The target is a RING-type domain-containing protein from the European eel, *Anguilla anguilla*; the sequence here may be just one domain of it. RING domains are small zinc-binding folds, often found in ubiquitin ligases.

Target sequence: MHTCSVCRNIMDQPVIAFCCLGIVGCKVCVQNQLQSSNECMKCQRPCSSQSIFEASDLQDRLRLIRQEIQEKF

The binder is a nanobody, a single antibody domain that reaches its target mainly through three loops, CDR1 to CDR3.

Starting nanobody: QVQLQESGGGLVQAGGSLRLSCAASGSTSDILATGWYRQAPGKLRELVAAITSGGKARYADSVKGRFTISRDNAKNTVYLQMNSLKAEDTAVYYCNANDYADFRETHYWGQGTQVTVSS

In silico complex, binder last:
């Protein structure tokens, strides 16, 4: 599962939430959702923008997937 | 598949220190983050510290300044250095890894290690 459930694109700057130690989506998409909700969209526990951190190793792998898709089209 | 083995728990006096180890084996190259949870009798399991594969760490407010999470990539091991231990730190401590293999997120758990802080 390499797409963001909010924007439906391949995740860009994927983030992990401290409340569940889970991948939640793109940094921008998650930050925007947290402006209108104080809950993690994965585990529904209280969550804020201070509770997310970047999964930079995953970002590198997602970049390679984007390149492969572009080369096919 | 990832297997996690905790070690380093035990009995310690209040104010003392312990270092927990979480050794990962198996297909470990896709672990994105590792965390330490704890659960005291009659209480819910809580995340106390987590570290990403890139080295970023976060802590629960109750342990900030006393606990330090770190990783040794060569040994596939995550450590929890616990200083200034208090009676309320008494719990079973569990290691959890978020593994992202084949674009599938899987959480693996260790068996737990008991930490008991005597006053």
């Amino acid at each position: 599962m390499h797409t963001c459930s909010v924007c439906r694109n391949i995740m860009d700057q994927p983030v992990i939430a401290f409340c569940c130690l889970g991948i939640v989506g793109c940094k921008v998409c998650v930050q925007n959702q947290l402006q209108s909700s104080n809950e993690c969209m994965k585990c529904q526990r209280p969550c804020s923008s201070q509770s997310i951190f970047e999964a930079s190793d995953l970002q590198d792998r997602l970049r390679l997937i984007r390149q492969e898709i572009q080369e096919k089209f | 598949q990832v297997q996690l083995q905790e070690s380093g728990g035990g009995l310690v006096q209040a104010g003392g220190s312990l270092r927990l180890s979480c050794a990962a084996s198996g297909s470990t190259s896709d672990i994105l983050a590792t965390g330490w949870y704890r659960q005291a009798p009659g209480k819910l399991r809580e995340l106390v510290a987590a570290i990403t594969s890139g080295g970023k760490a976060r802590y629960a407010d109750s342990v900030k300044g006393r606990f330090t999470i770190s990783r040794d990539n060569a040994k596939n091991t995550v450590y929890l250095q616990m200083n200034s231990l208090k009676a309320e730190d008494t719990a079973v401590y569990y290691c959890n890894a978020n593994d992202y293999a084949d674009f599938r997120e899987t959480h693996y758990w260790g068996q737990g290690t008991q930490v008991t802080v005597s006053s």

Residues are numbered straight along each chain, not by an antibody scheme. Every structure here is modelled, and every verdict on binding is a computer's score of a modelled interface, not a laboratory measurement.

In the starting pose, the nanobody covers a largely greasy patch of the target. Its CDR1 residue Leu32 sits on target Ile23 and Leu58, while Asp30 forms a salt bridge with target Arg61. From CDR2, Thr52 touches target Phe53, and Arg58 lies against target Phe18 and Phe53. In CDR3, the side chains of Asn98, Tyr100 and Glu105 hydrogen-bond to the target's backbone at Leu21, Met1 and Ile23, and Glu105 also pairs with target Lys42. Phe103 covers target Met1, His2 and Ile65. This is the first working design.

The first candidate carries Gly35Ile/Thr52Trp, in CDR1 and CDR2. Introduced into this binder, Gly35Ile/Thr52Trp is predicted to be a large setback for binding. Before the edits, Gly35 only grazes target Leu21 and Thr52 rests on target Phe53. Afterwards the model cannot place the complex reliably, so there are no new contacts to read. Two much bulkier side chains may be too large for the space, but the pair doesn't show which one matters. The working design stays as it was.

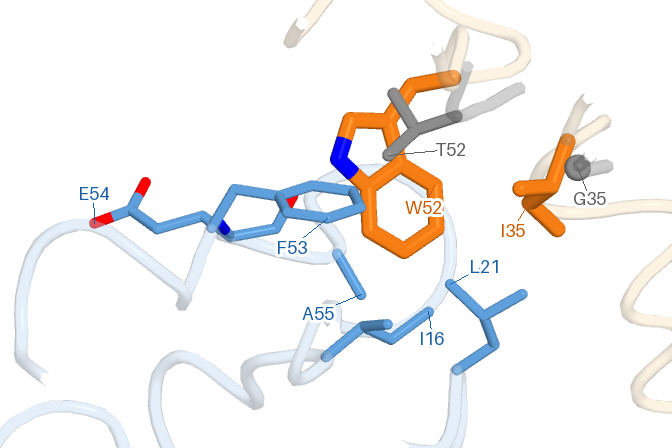
Gly35Ile/Thr52Trp near target Leu21 and Phe53, with the old side chains in gray, the new ones in orange and the target's residues in blue. Throughout, dashed lines are the polar contacts of just the one model drawn; a bond that most other predictions lack is treated as absent in the text.

Next comes Tyr100His, in CDR3. The binder bearing Tyr100His is predicted to stick to the target about as well as the working design. Tyr100 hydrogen-bonds to the backbone of target Met1 and packs against Ile23 and Leu58. His100 loses that hydrogen bond but keeps both packing contacts, which may be why little changes. The working design keeps Tyr100.

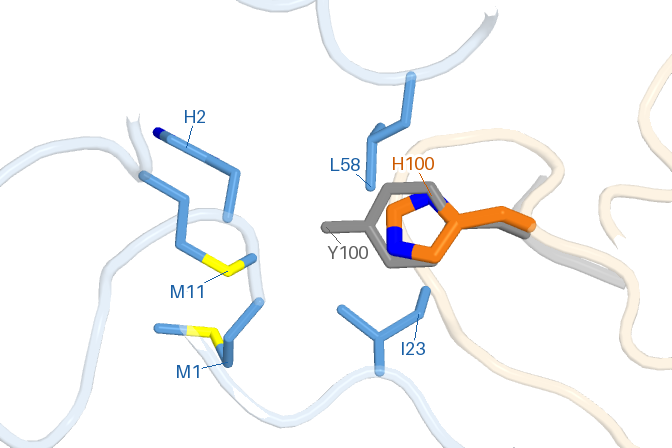
Tyr100His beside target Met1, Ile23 and Leu58.

Another candidate has Ala33Thr, in CDR1. So, the Ala33Thr variant versus the working design: the variant is predicted to bind more weakly. Ala33 sits against target Leu21; Thr33 touches Ile16 and Phe53 instead, while the binder's Tyr37 and Ala50 move onto Leu21. The new residue has more contacts, not fewer, so counting neighbors doesn't explain the loss. One possibility is that a polar hydroxyl suits this greasy spot poorly. Ala33 stays.

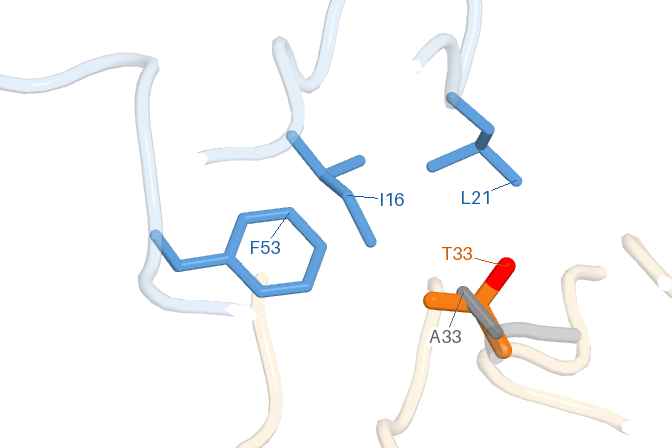
Ala33Thr with target Ile16, Leu21 and Phe53.

Thr52Ser follows, in CDR2. With Thr52Ser, the overall complex is predicted to be just about as tightly bound. Thr52 lies on target Phe53, and so does Ser52. The edit trims one methyl group and keeps the hydroxyl, a small change that fits the flat result. The working design retains Thr52.

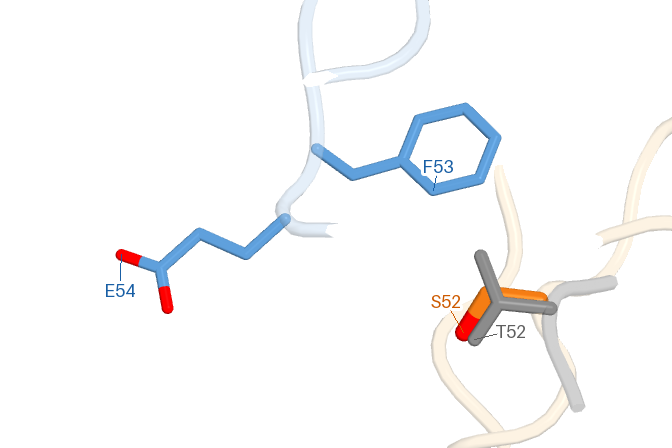
Thr52Ser next to target Phe53 and Glu54.

The following candidate combines Gly35Asp/Gly54Ser/Phe103Met, one edit in each CDR. The Gly35Asp/Gly54Ser/Phe103Met variant probably binds much less strongly, by the model's prediction. In the working design, Gly35 and Gly54 graze target Leu21 and Asp57, while Phe103 packs on Met1, His2 and Ile65 and pairs backbone to backbone with Met1. The variant has no dependable pose. A charged Asp35 near greasy Leu21 is a plausible culprit, but nothing here separates it from its companions. None of the three is kept.

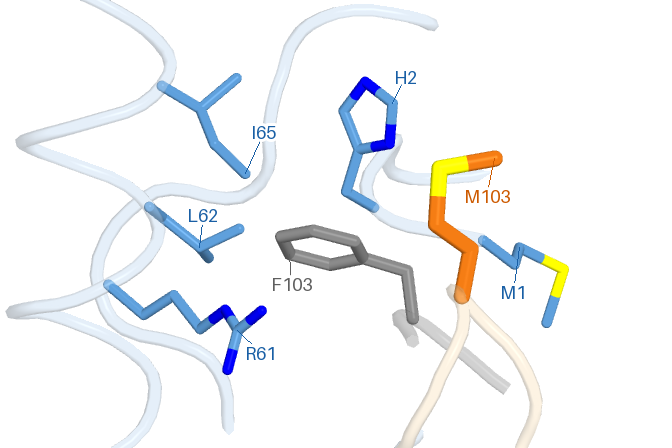
Phe103Met laid onto the earlier design's pose, near target Met1, His2 and Ile65.

Now Arg58Met, in CDR2. With Arg58Met, the binder is predicted to bind the target more tightly. Arg58 lies across target Phe18 and Phe53. Met58 keeps both and adds contacts with Ser51 and Ile52. An uncharged, flexible, greasy side chain probably suits this pocket better than a positive charge does. Met58 enters the working design.

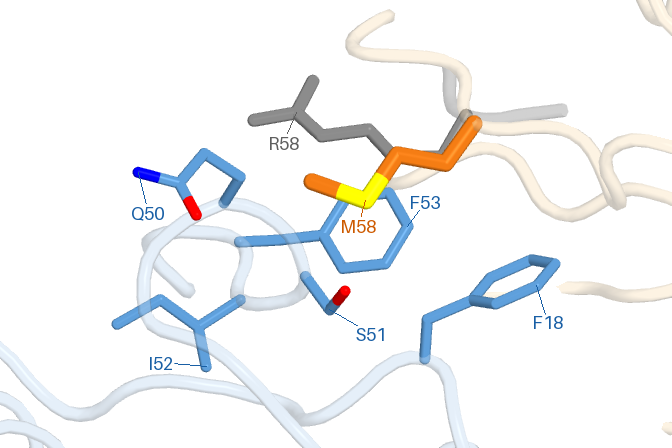
Arg58Met against target Phe18, Ser51, Ile52 and Phe53.

Its neighbor supplies the next edit, Tyr59Phe. Introduced into this binder, Tyr59Phe is predicted to be a roughly neutral change for binding. Both Tyr59 and Phe59 only skim target Phe18. The edit removes a hydroxyl that makes no listed contact with the target, so a flat result is unsurprising. Tyr59 remains for now.

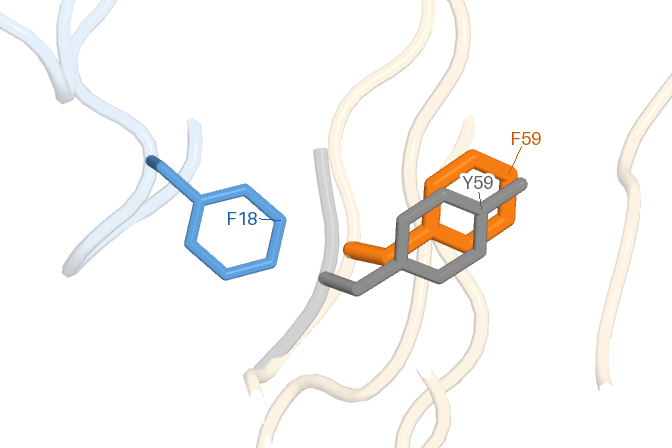
Tyr59Phe at the edge of target Phe18.

Met58Ala/Tyr59Phe/Asn96Gly comes next, with two edits in CDR2 and one in CDR3. The binder bearing Met58Ala/Tyr59Phe/Asn96Gly is predicted to stick to the target worse than the working design. Ala58 still reaches Phe18 and Phe53 but loses Met58's contacts with Ser51 and Ile52. Residues 59 and 96 make only glancing contact before and after. Since Tyr59Phe alone is about neutral, the shortened side chain at 58 is a likely contributor, though Asn96Gly could share the blame. Met58 stays, as do Tyr59 and Asn96.

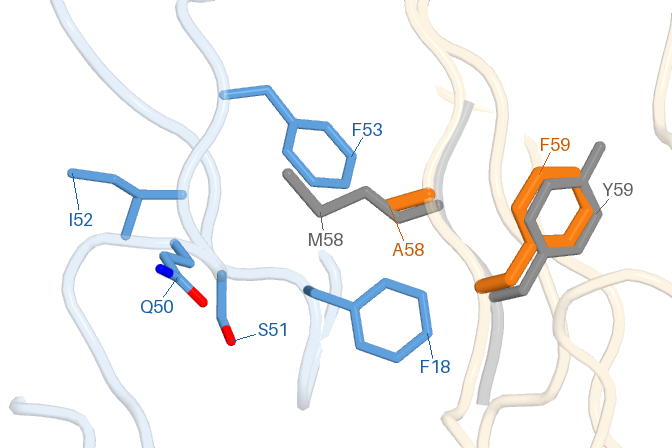
Met58Ala/Tyr59Phe near target Phe18, Ser51, Ile52 and Phe53.

Position 58 is edited again, alone, as Met58Phe. So, the Met58Phe variant versus the working design: the variant is predicted to bind more weakly. Phe58 holds on to target Phe18, Ser51 and Phe53 but gives up Ile52, while the binder's Ala60 gains Phe18. A rigid aromatic ring may fill this pocket less well than flexible methionine. Met58 is retained.

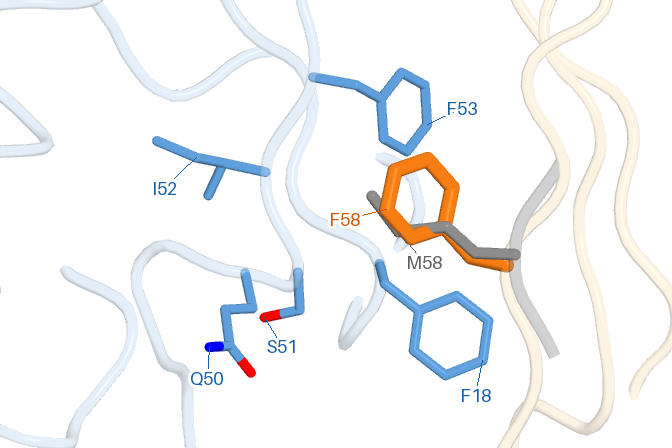
Met58Phe with target Phe18, Ser51, Ile52 and Phe53.

The next candidate joins Gly54His/Tyr100Phe/His107Ser, the first in CDR2 and the others in CDR3. With Gly54His/Tyr100Phe/His107Ser, the overall complex is predicted to be more loosely bound. His54 gains a hydrogen bond and packing with target Asp57. Phe100, however, lacks Tyr100's hydrogen bond to Met1 and shifts from Ile23 towards Arg61, while Ser107 loses His107's contact with Leu21. The losses in CDR3 may outweigh the gain in CDR2, but the trio can't be untangled. The working design is unchanged.

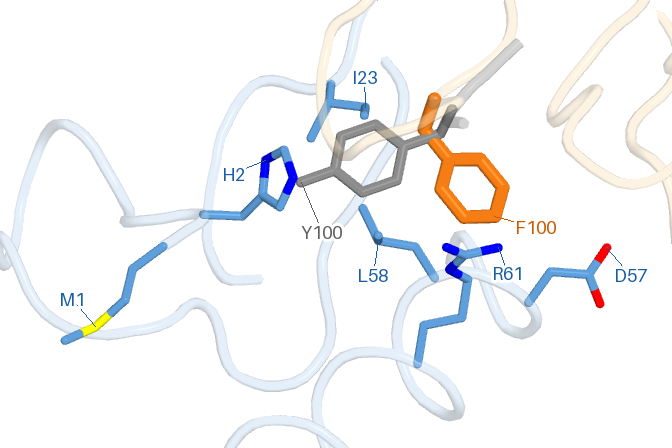
Tyr100Phe among target Met1, Ile23, Leu58 and Arg61.

Then Gly54Asp/Asn98Leu, in CDR2 and CDR3. The Gly54Asp/Asn98Leu variant probably binds more strongly, by the model's prediction. Asp54 hydrogen-bonds to target Ser56, where Gly54 had no steady contact. Asn98 gives up its hydrogen bond to the backbone of Leu21, and Leu98 packs on Ile16 and Leu21 instead. Greasy leucine matches those greasy neighbors, but either edit could be driving the gain. Both join the working design.

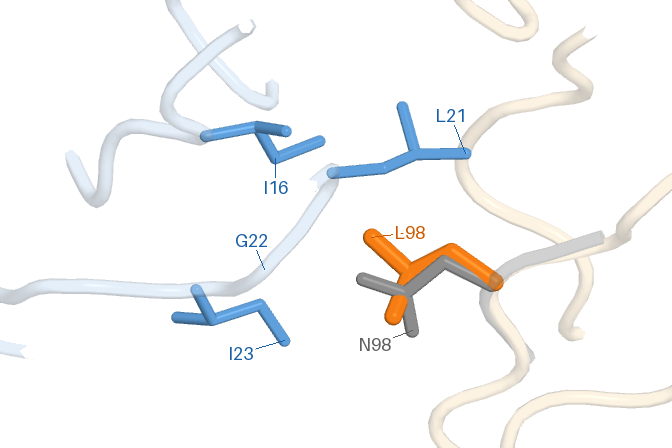
Asn98Leu facing target Ile16, Leu21 and Ile23.

Tyr59Phe returns in Tyr59Phe/Tyr100Ser/Phe103Gly, alongside two CDR3 edits. With Tyr59Phe/Tyr100Ser/Phe103Gly, the binder is predicted to bind the target more tightly. Two large aromatic residues leave, taking their packing on Ile23, Leu58, His2, Leu62 and Ile65 with them. In return, Ser100 hydrogen-bonds to Arg61 and, through its backbone, to His2, while Gly103 pairs backbone to backbone with Met1. Elsewhere Leu98 adds Ile23 and Leu32 adds Ile16. The smaller residues may let the loop settle closer, though the contacts alone don't prove it. All three edits are carried forward.

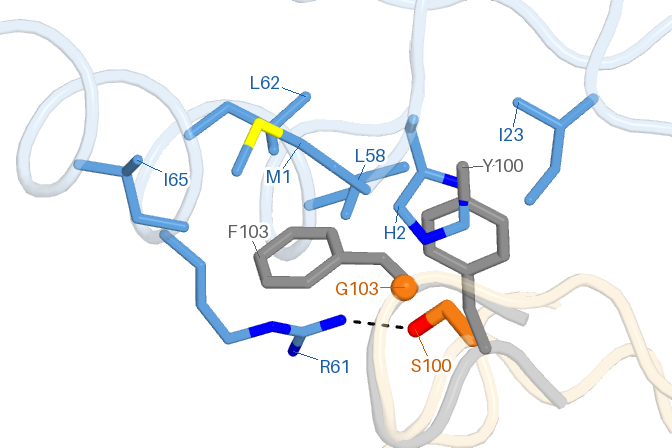
Tyr100Ser/Phe103Gly near target Met1, His2, Leu58 and Arg61.

Leu32Phe/Ile51Phe/Glu105Asp touches all three CDRs. Introduced into this binder, Leu32Phe/Ile51Phe/Glu105Asp is predicted to be a setback for binding. Phe32 swaps target Ile16 and Ile23 for Asp57 and Arg61, keeping Leu58. Asp105 preserves the salt bridge with Lys42 and the hydrogen bond to Ile23's backbone but loses packing on Gly22 and Ile23. Residue 51 has no steady contact either way. Aspartate's shorter side chain may explain the lost packing at 105, but the overall drop can't be assigned to one edit. The working design keeps Leu32, Ile51 and Glu105.

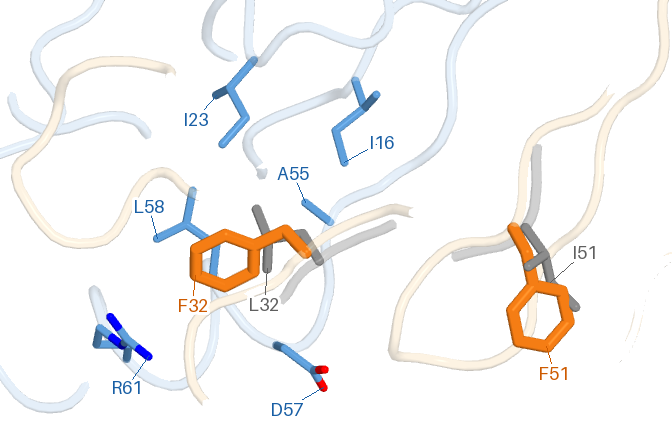
Leu32Phe/Ile51Phe around target Ile16, Ile23, Leu58 and Arg61.

Thr34Tyr/Met58Phe/Glu105Asn is next, again with one edit per CDR. The binder bearing Thr34Tyr/Met58Phe/Glu105Asn is predicted to stick to the target far worse than the working design. Phe58 again loses Ile52. Asn105 keeps its packing and its hydrogen bond to Ile23's backbone, but, being uncharged, it can't form the salt bridge with Lys42. Residue 34 merely brushes Leu21 in both versions. Met58Phe was also unfavorable alone, so it probably contributes; the rest of the drop is unassigned. Thr34, Met58 and Glu105 stay.

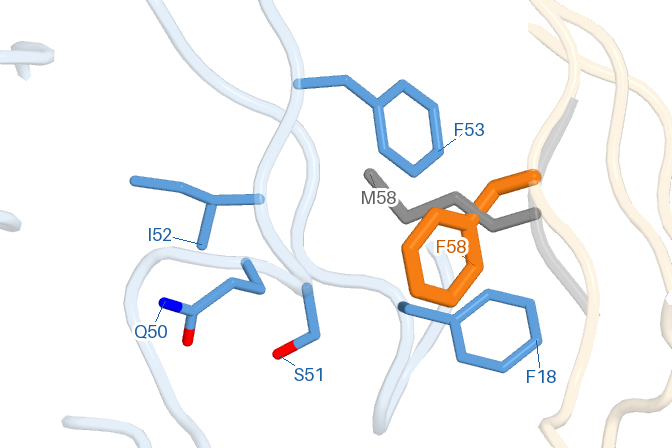
Met58Phe beside target Phe18, Ser51, Ile52 and Phe53.

Lys56Arg/Ser100Lys/Arg104Ile places one edit in CDR2 and two in CDR3. So, the Lys56Arg/Ser100Lys/Arg104Ile variant versus the working design: the variant is predicted to bind more weakly. Lys100 hydrogen-bonds to Met1's backbone and packs on His2, Ile23 and Leu58, yet Ser100's side-chain bond to Arg61 is gone, and Glu105 loses its hydrogen bond to Ile23's backbone. Residues 56 and 104 are marginal throughout. A positive charge at 100 may sit poorly near Arg61, though the other edits cloud the picture. None is adopted.

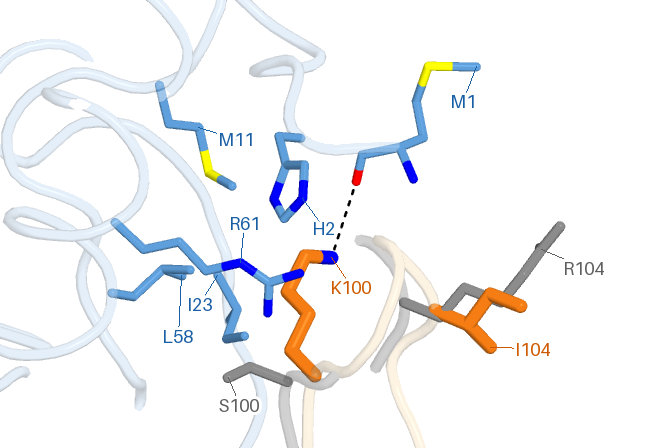
Ser100Lys/Arg104Ile near target Met1, His2, Ile23 and Arg61.

The last candidate is Thr34Val/Leu98Ser, in CDR1 and CDR3. With Thr34Val/Leu98Ser, the overall complex is predicted to be much more loosely bound. Ser98 hydrogen-bonds to Leu21's backbone and still touches Leu21, but Leu98's packing on Ile16 and Ile23 disappears. Gly103's backbone pairing with Met1 and His107's hydrogen bond to Leu21's backbone go too. Residue 34 scarcely meets the target either way. Losing a greasy side chain at 98 is a reasonable suspect, not an isolated cause. The working design stands.

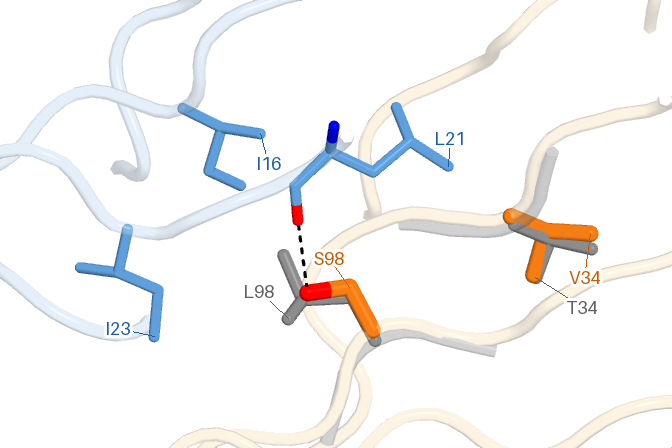
Leu98Ser/Thr34Val near target Ile16, Leu21 and Ile23.

The best design overall is therefore the one carrying Gly54Asp, Arg58Met, Tyr59Phe, Asn98Leu, Tyr100Ser and Phe103Gly. It is predicted to bind far better than the starting nanobody.

Final nanobody: QVQLQESGGGLVQAGGSLRLSCAASGSTSDILATGWYRQAPGKLRELVAAITSDGKAMFADSVKGRFTISRDNAKNTVYLQMNSLKAEDTAVYYCNALDSADGRETHYWGQGTQVTVSS

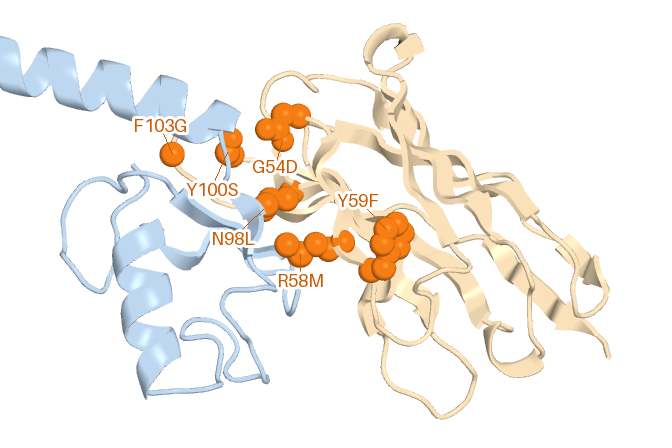
The whole final complex, with the target in pale blue, the binder in pale orange and the side chains that differ from the start as orange spheres.

What does this target want from a binder? The predictions favor a greasy core with a few well-placed polar contacts around it. The clearest lesson is at position 58, beside target Phe18, Ile52 and Phe53: flexible, uncharged methionine beats both arginine and phenylalanine in single edits, and alanine also looks too small, though it was tried only in company. At 98, leucine suits target Ile16, Leu21 and Ile23; asparagine and serine appear in weaker designs, but always with other changes. Small Ala33 is favored over threonine near Leu21.

Around that core, Asp30 can pair with Arg61, and Glu105 combines a charge for Lys42 with packing on Gly22 and Ile23. Shortening or neutralizing Glu105 coincides with weaker predictions, again among other edits. Asp54, Ser100 and Gly103 belong to favorable combinations, so their separate worth is open. Position 100 shows that bulk isn't essential: serine works there when Gly103 and Phe59 come with it. Positions 52 and 59 tolerate small trims, Thr52Ser and Tyr59Phe.

The things to avoid are a positive charge or a rigid ring at 58, and polar replacements in the greasy center without a clear gain. Bulk or charge at 35 is a risk too, though both attempts there included other edits. A new hydrogen bond is no guarantee of a better prediction if good packing is lost to get it.